Ranking minibinder variants against a carboxypeptidase regulatory-like domain

The target is a carboxypeptidase regulatory-like domain-containing protein from Gammaproteobacteria.

Target sequence: MNFPVKATFAAATLMLLAGCSGVEIKGVVRDKPTGNPISSATVSVGKESTATDAMGSYTLEVSDTDQAMIVNAPGYFLYTKTIGKDTINDIDLMPRE

Starting binder: SEEEEDPKEQIAVIAIQIGKYAEFTAKAAKEGDEFDAIFYFDTLIALIQNYIELRDYLAKLQA

Every structure and outcome here is predicted by a model, and none is measured in an experiment.

True or false: with F24R and Y57R, the binder no longer binds as well as its parent sequence, the starting design? True, it is predicted to bind less well. Each helix trades an aromatic ring for arginine, but neither design can be placed reliably on the target, so contacts offer no explanation.

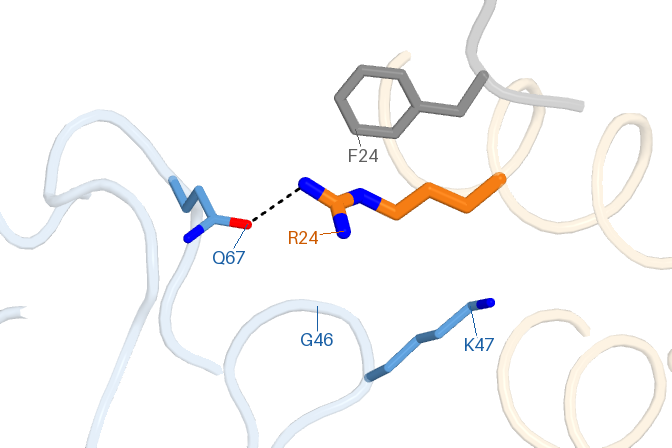
F24R beside target Gly46, Lys47 and Gln67, with the old side chain gray, the new one orange and target residues blue. Only one of the repeated predictions is pictured each time, with dashes for its possible hydrogen bonds; only those that persist from model to model count as bonds in the text.

Do N50Y and E53L, on the second helix, favour binding or disfavour it? They disfavour it, by prediction. The binder's position remains too uncertain to say why, and the parent sequence stays.

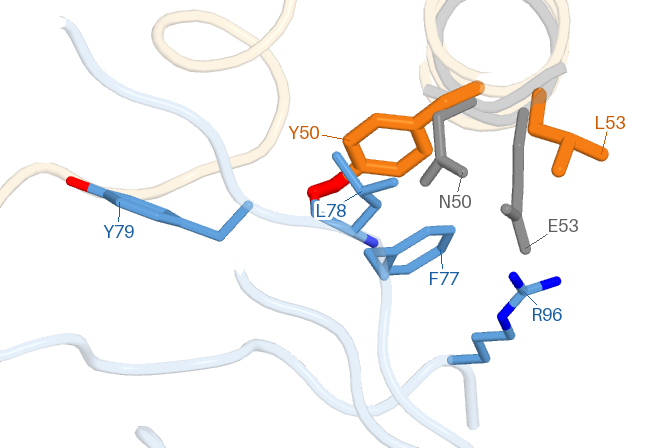
N50Y and E53L near target Phe77, Leu78, Tyr79 and Arg96.

How does I14T change binding? It greatly boosts predicted binding, and this candidate becomes the parent sequence. The binder now takes a definite position, although Thr14, on its first helix, only grazes target Thr80. Perhaps the larger, nonpolar isoleucine prevents a close fit.

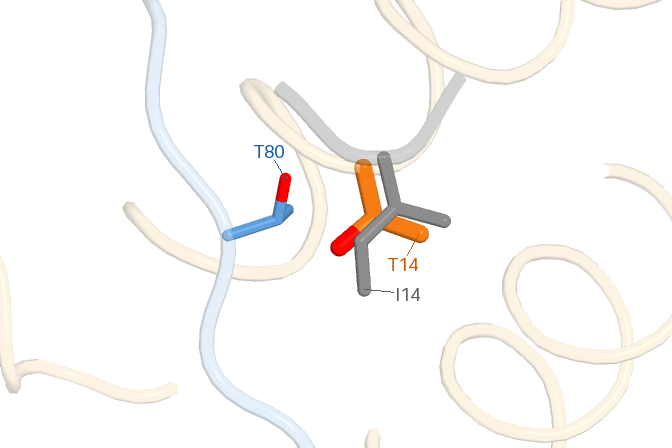
I14T beside target Thr80.

True or false: Y21L weakens binding? True, and the predicted loss is large. Binder Tyr21 hydrogen-bonds to target Gln67 and the Ala68 backbone while resting against Ala68; leucine merely brushes that alanine. This parent sequence appears to depend on tyrosine's reach and hydroxyl group.

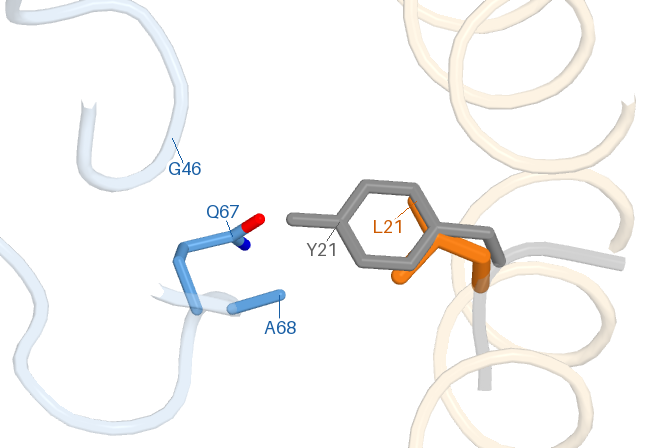
Y21L near target Gly46, Gln67 and Ala68.

Do N50D and E53L favour binding or disfavour it? They strongly disfavour it in the model. Binder Asn50 lies against target Leu78 and hydrogen-bonds to its backbone, while binder Glu53 meets target Phe77 and forms a salt bridge with Arg96. The candidate has no dependable placement, plausibly because these polar pairings are disrupted.

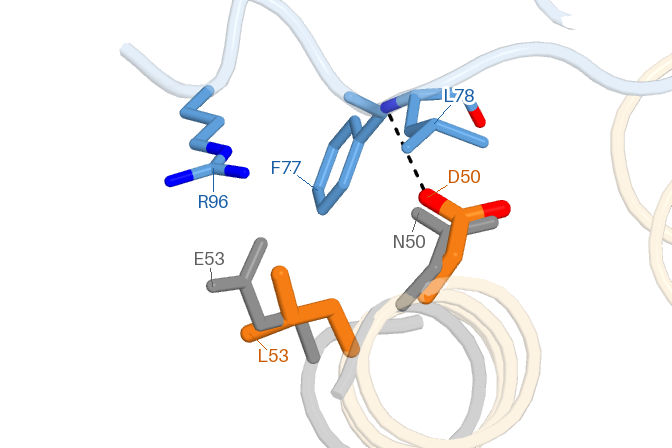
N50D and E53L near target Phe77, Leu78 and Arg96.

How do Q10R and Y57R change binding? They sharply erode predicted binding. In the parent sequence, Gln10 contacts target Tyr79 and hydrogen-bonds to the Thr80 backbone, and binder Tyr57 leans on target Phe77. The candidate cannot be positioned reliably; charged side chains may suit this aromatic patch poorly.

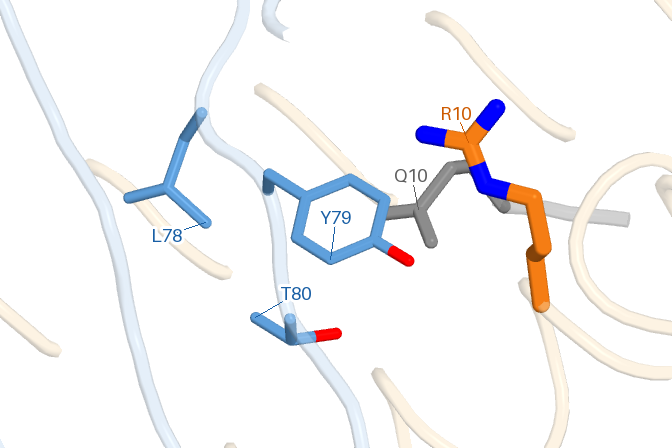
Q10R near target Leu78, Tyr79 and Thr80.

True or false: with E3K, the binder falls behind the parent sequence? False; it is expected to bind about as well. Neither side chain, near the binder's amino terminus, keeps a lasting contact with the target. Binder Asp6 gains packing against target Lys32, but the edit is not kept.

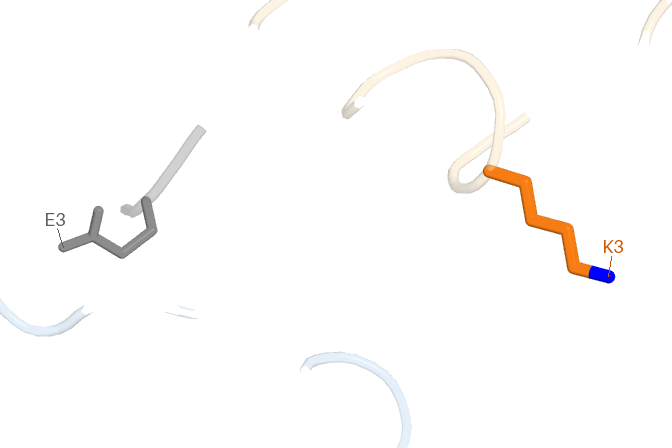
E3K, with the old binder overlaid on the new pose and no target residue near enough to draw.

Does V13L favour binding or disfavour it? It disfavours predicted binding. Val13, on the binder's first helix, sits against target Thr80, whereas leucine hardly reaches it despite being longer. Valine's compact shape probably fits better.

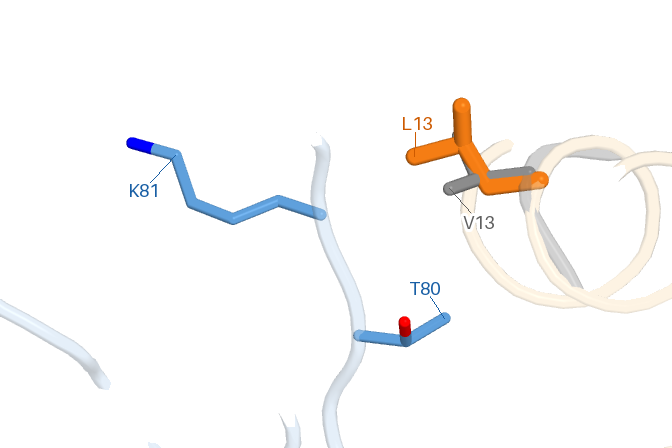
V13L beside target Thr80 and Lys81.

What do P7L and F35E do to binding? They boost it in the prediction, and both join the parent sequence. Binder Leu7 rests on target Met94, as proline does, and binder position 35 has no stable target contact either way. Leucine may suit the helix, and glutamate the solvent, but their contributions cannot be separated.

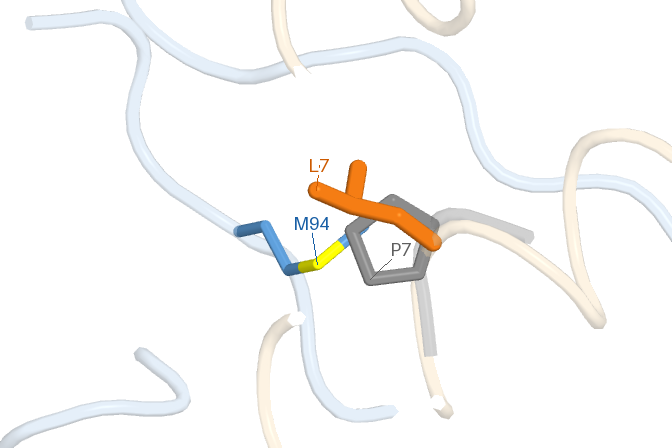
P7L beside target Met94.

True or false: K20H and Y21F leave the binder less able to bind? True, predicted binding falls steeply. Binder Lys20 skims target Asp66 and Thr82, which histidine does not hold. Binder Phe21 packs against target Ala68 and Ile70 but lacks tyrosine's hydrogen bonds. Those losses may outweigh the new packing, which includes binder Gln17 against target Thr80.

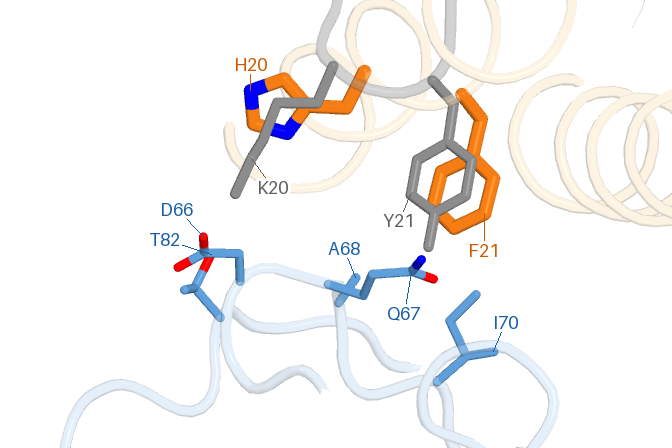
K20H and Y21F near target Asp66, Gln67, Ala68, Ile70 and Thr82.

Do F39M and L54M, on the second helix, favour binding or disfavour it? The model says they disfavour it. Binder Phe39 covers target Gly46 and Lys47, while methionine keeps only Lys47. Binder position 54 meets target Phe77 either way, so the lost ring is the likelier cause, though unproven.

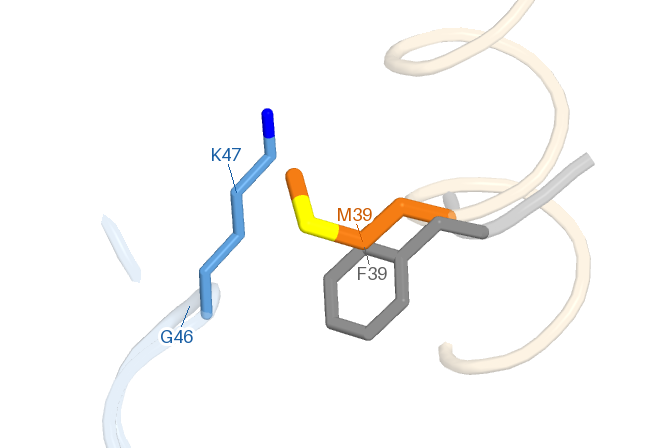
F39M beside target Gly46 and Lys47.

How do Q17R and F24L alter binding? They severely erode computed binding. Binder Arg17 retains glutamine's contact with target Ala68 and hydrogen bond to Thr82, and adds Thr80; binder Tyr40 gains a hydrogen bond to target Gln67. However, binder Phe24 lies against target Asp66, whereas leucine only grazes Gln67. Either the missing ring or the added charge could be responsible.

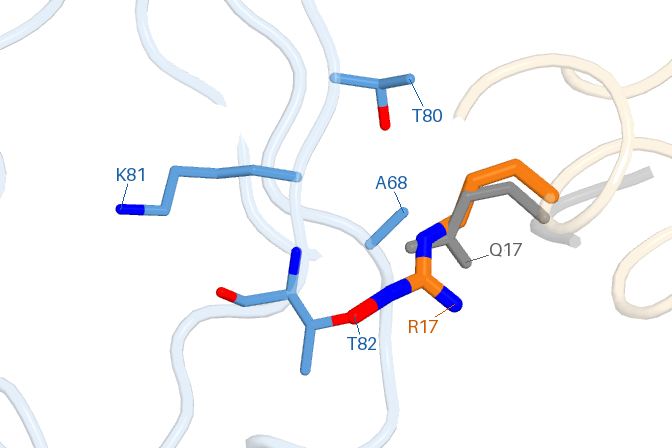
Q17R near target Ala68, Thr80, Lys81 and Thr82.

True or false: with Q10W, the binder no longer binds as well? False; it is predicted to bind better, and the edit is kept. Binder Trp10 gives up glutamine's hydrogen bond to the target backbone but spreads across target Phe77, Leu78, Tyr79, Leu93 and Met94. A broad ring seems well matched to this hydrophobic surface. Binder Gln17 and Tyr40 also gain packing against target Thr80 and Gln67, respectively.

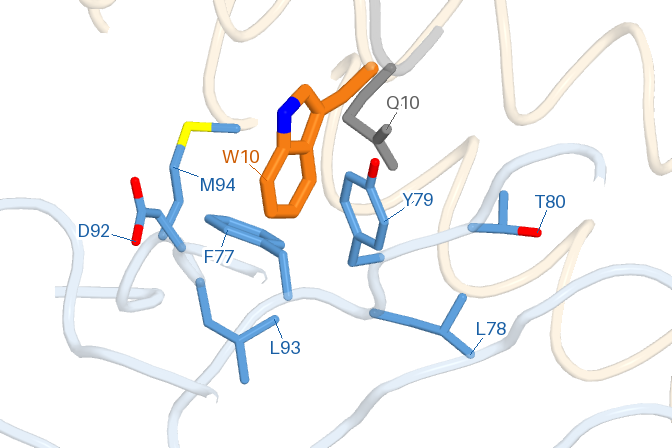
Q10W among target Phe77, Leu78, Tyr79, Leu93 and Met94.

Do L47N and N50D favour binding or disfavour it? They heavily disfavour modelled binding. The parent sequence sets Leu47 against target Thr80 and Asn50 against target Leu78; the candidate has no trustworthy placement. Aspartate cannot donate a hydrogen bond as asparagine can, which may explain both results involving N50D, though it is never tested alone.

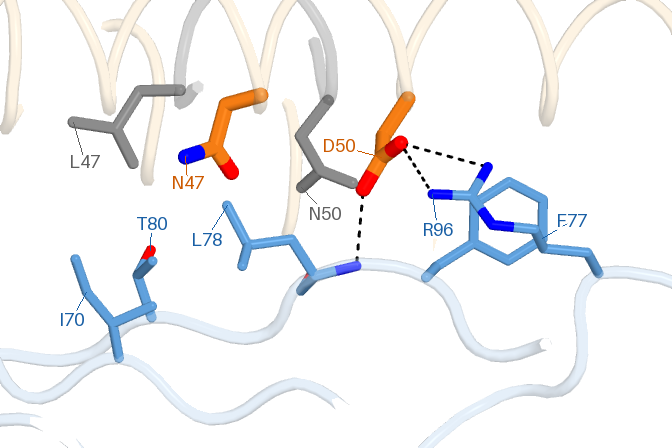
L47N and N50D near target Ile70, Phe77, Leu78, Thr80 and Arg96.

Briefly, how do Q17W and L54M change binding? They boost predicted binding, and both are carried forward. Binder Trp17 preserves the hydrogen bond to target Thr82 and extends its packing from Ala68 and Thr80 to Asp66, Gln67 and Thr82. Binder Met54 stays on target Phe77. The wider coverage may help offset packing lost by binder Val13, Tyr21 and Tyr40.

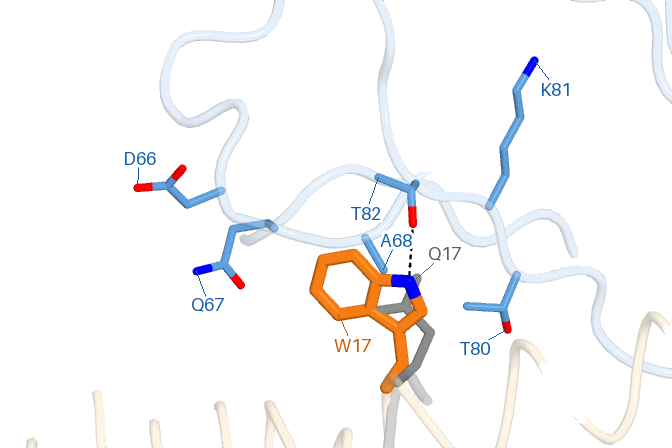
Q17W among target Asp66, Gln67, Ala68, Thr80 and Thr82.

True or false: restoring leucine with M54L weakens binding? True, as computed, so methionine itself helps in this setting. Both side chains meet target Phe77. With leucine, binder Leu47 gains target Thr80, but binder Leu7 loses target Met94, and binder Trp10 loses target Phe77 and Asp92. Flexible methionine may let the first helix sit better.

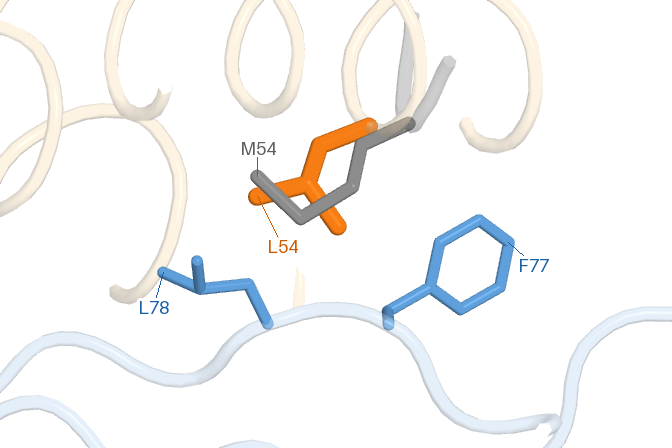
M54L beside target Phe77 and Leu78.

Do D6R and W17D favour binding or disfavour it? They are predicted to disfavour it strongly. Binder Asp6 forms a salt bridge with target Lys32; arginine reaches target Met94 but puts like charges together at Lys32. Binder Asp17 replaces tryptophan's broad contact with a hydrogen bond to target Thr80. Both edits plausibly hurt.

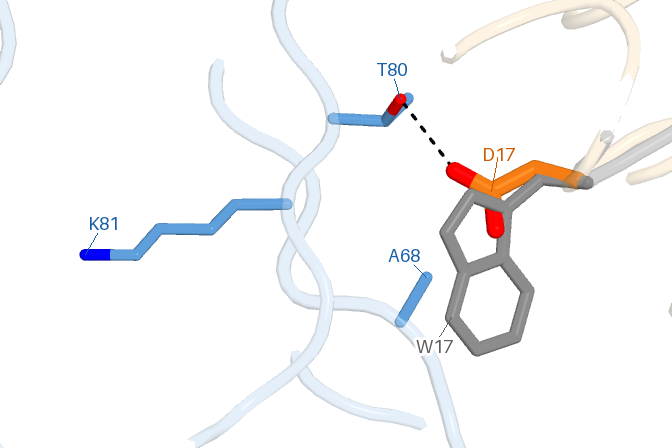
W17D near target Ala68, Thr80 and Lys81, with the old binder overlaid on the new pose.

How does Y21L change binding in the present parent sequence? It leaves predicted binding about as it is, and is not adopted. Leucine loses tyrosine's hydrogen bonds to target Gln67 and Ala68, while binder Tyr40 gains one to Gln67. The same edit is costly earlier, so perhaps binder Trp17 now secures this loop, or the rest of the interface compensates.

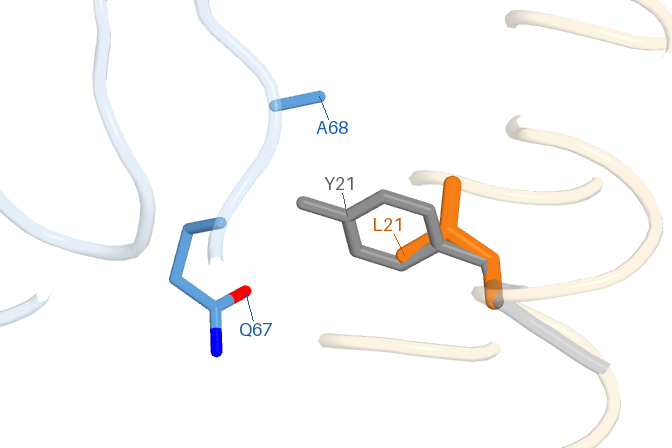
Y21L beside target Gln67 and Ala68.

The best design carries P7L, Q10W, I14T, Q17W, F35E and L54M. It ranks far above the start in predicted binding and has a confidently modelled interface.

Final binder: SEEEEDLKEWIAVTAIWIGKYAEFTAKAAKEGDEEDAIFYFDTLIALIQNYIEMRDYLAKLQA

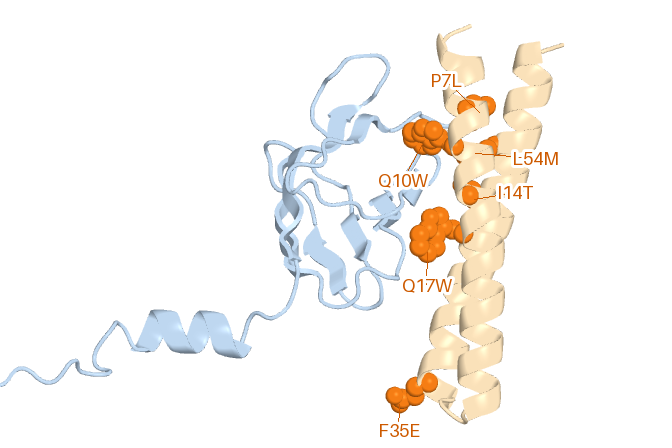
The final complex, with the target pale blue, the binder pale orange and side chains that differ from the start as orange spheres.

What, then, does this target want? On the binder's first helix, the predictions favour tryptophan at position 10, over the hydrophobic patch around target Tyr79, and small threonine at 14. The best design also places Trp17 across target Asp66 to Ala68 and Thr82, Leu7 on target Met94, and acidic Asp6 opposite target Lys32. Binder Tyr21 supplies hydrogen bonds that seem to matter less once the other contacts are established.

On the second helix, the predictions favour keeping aromatic Phe39 and acidic Asp36 at target Lys47, and the amide of Asn50 at the backbone of target Leu78. Binder Glu53, Met54 and Tyr57 gather around target Phe77, with the glutamate also pairing with target Arg96.

They disfavour extra bulk at binder positions 13 and 14, and leucine at 54 in the final setting. Arginine at 6, 10, 17 or 57, aspartate at 17 or 50, and removal of the rings at 24 or 39 also look worth avoiding, though that evidence comes only from paired edits.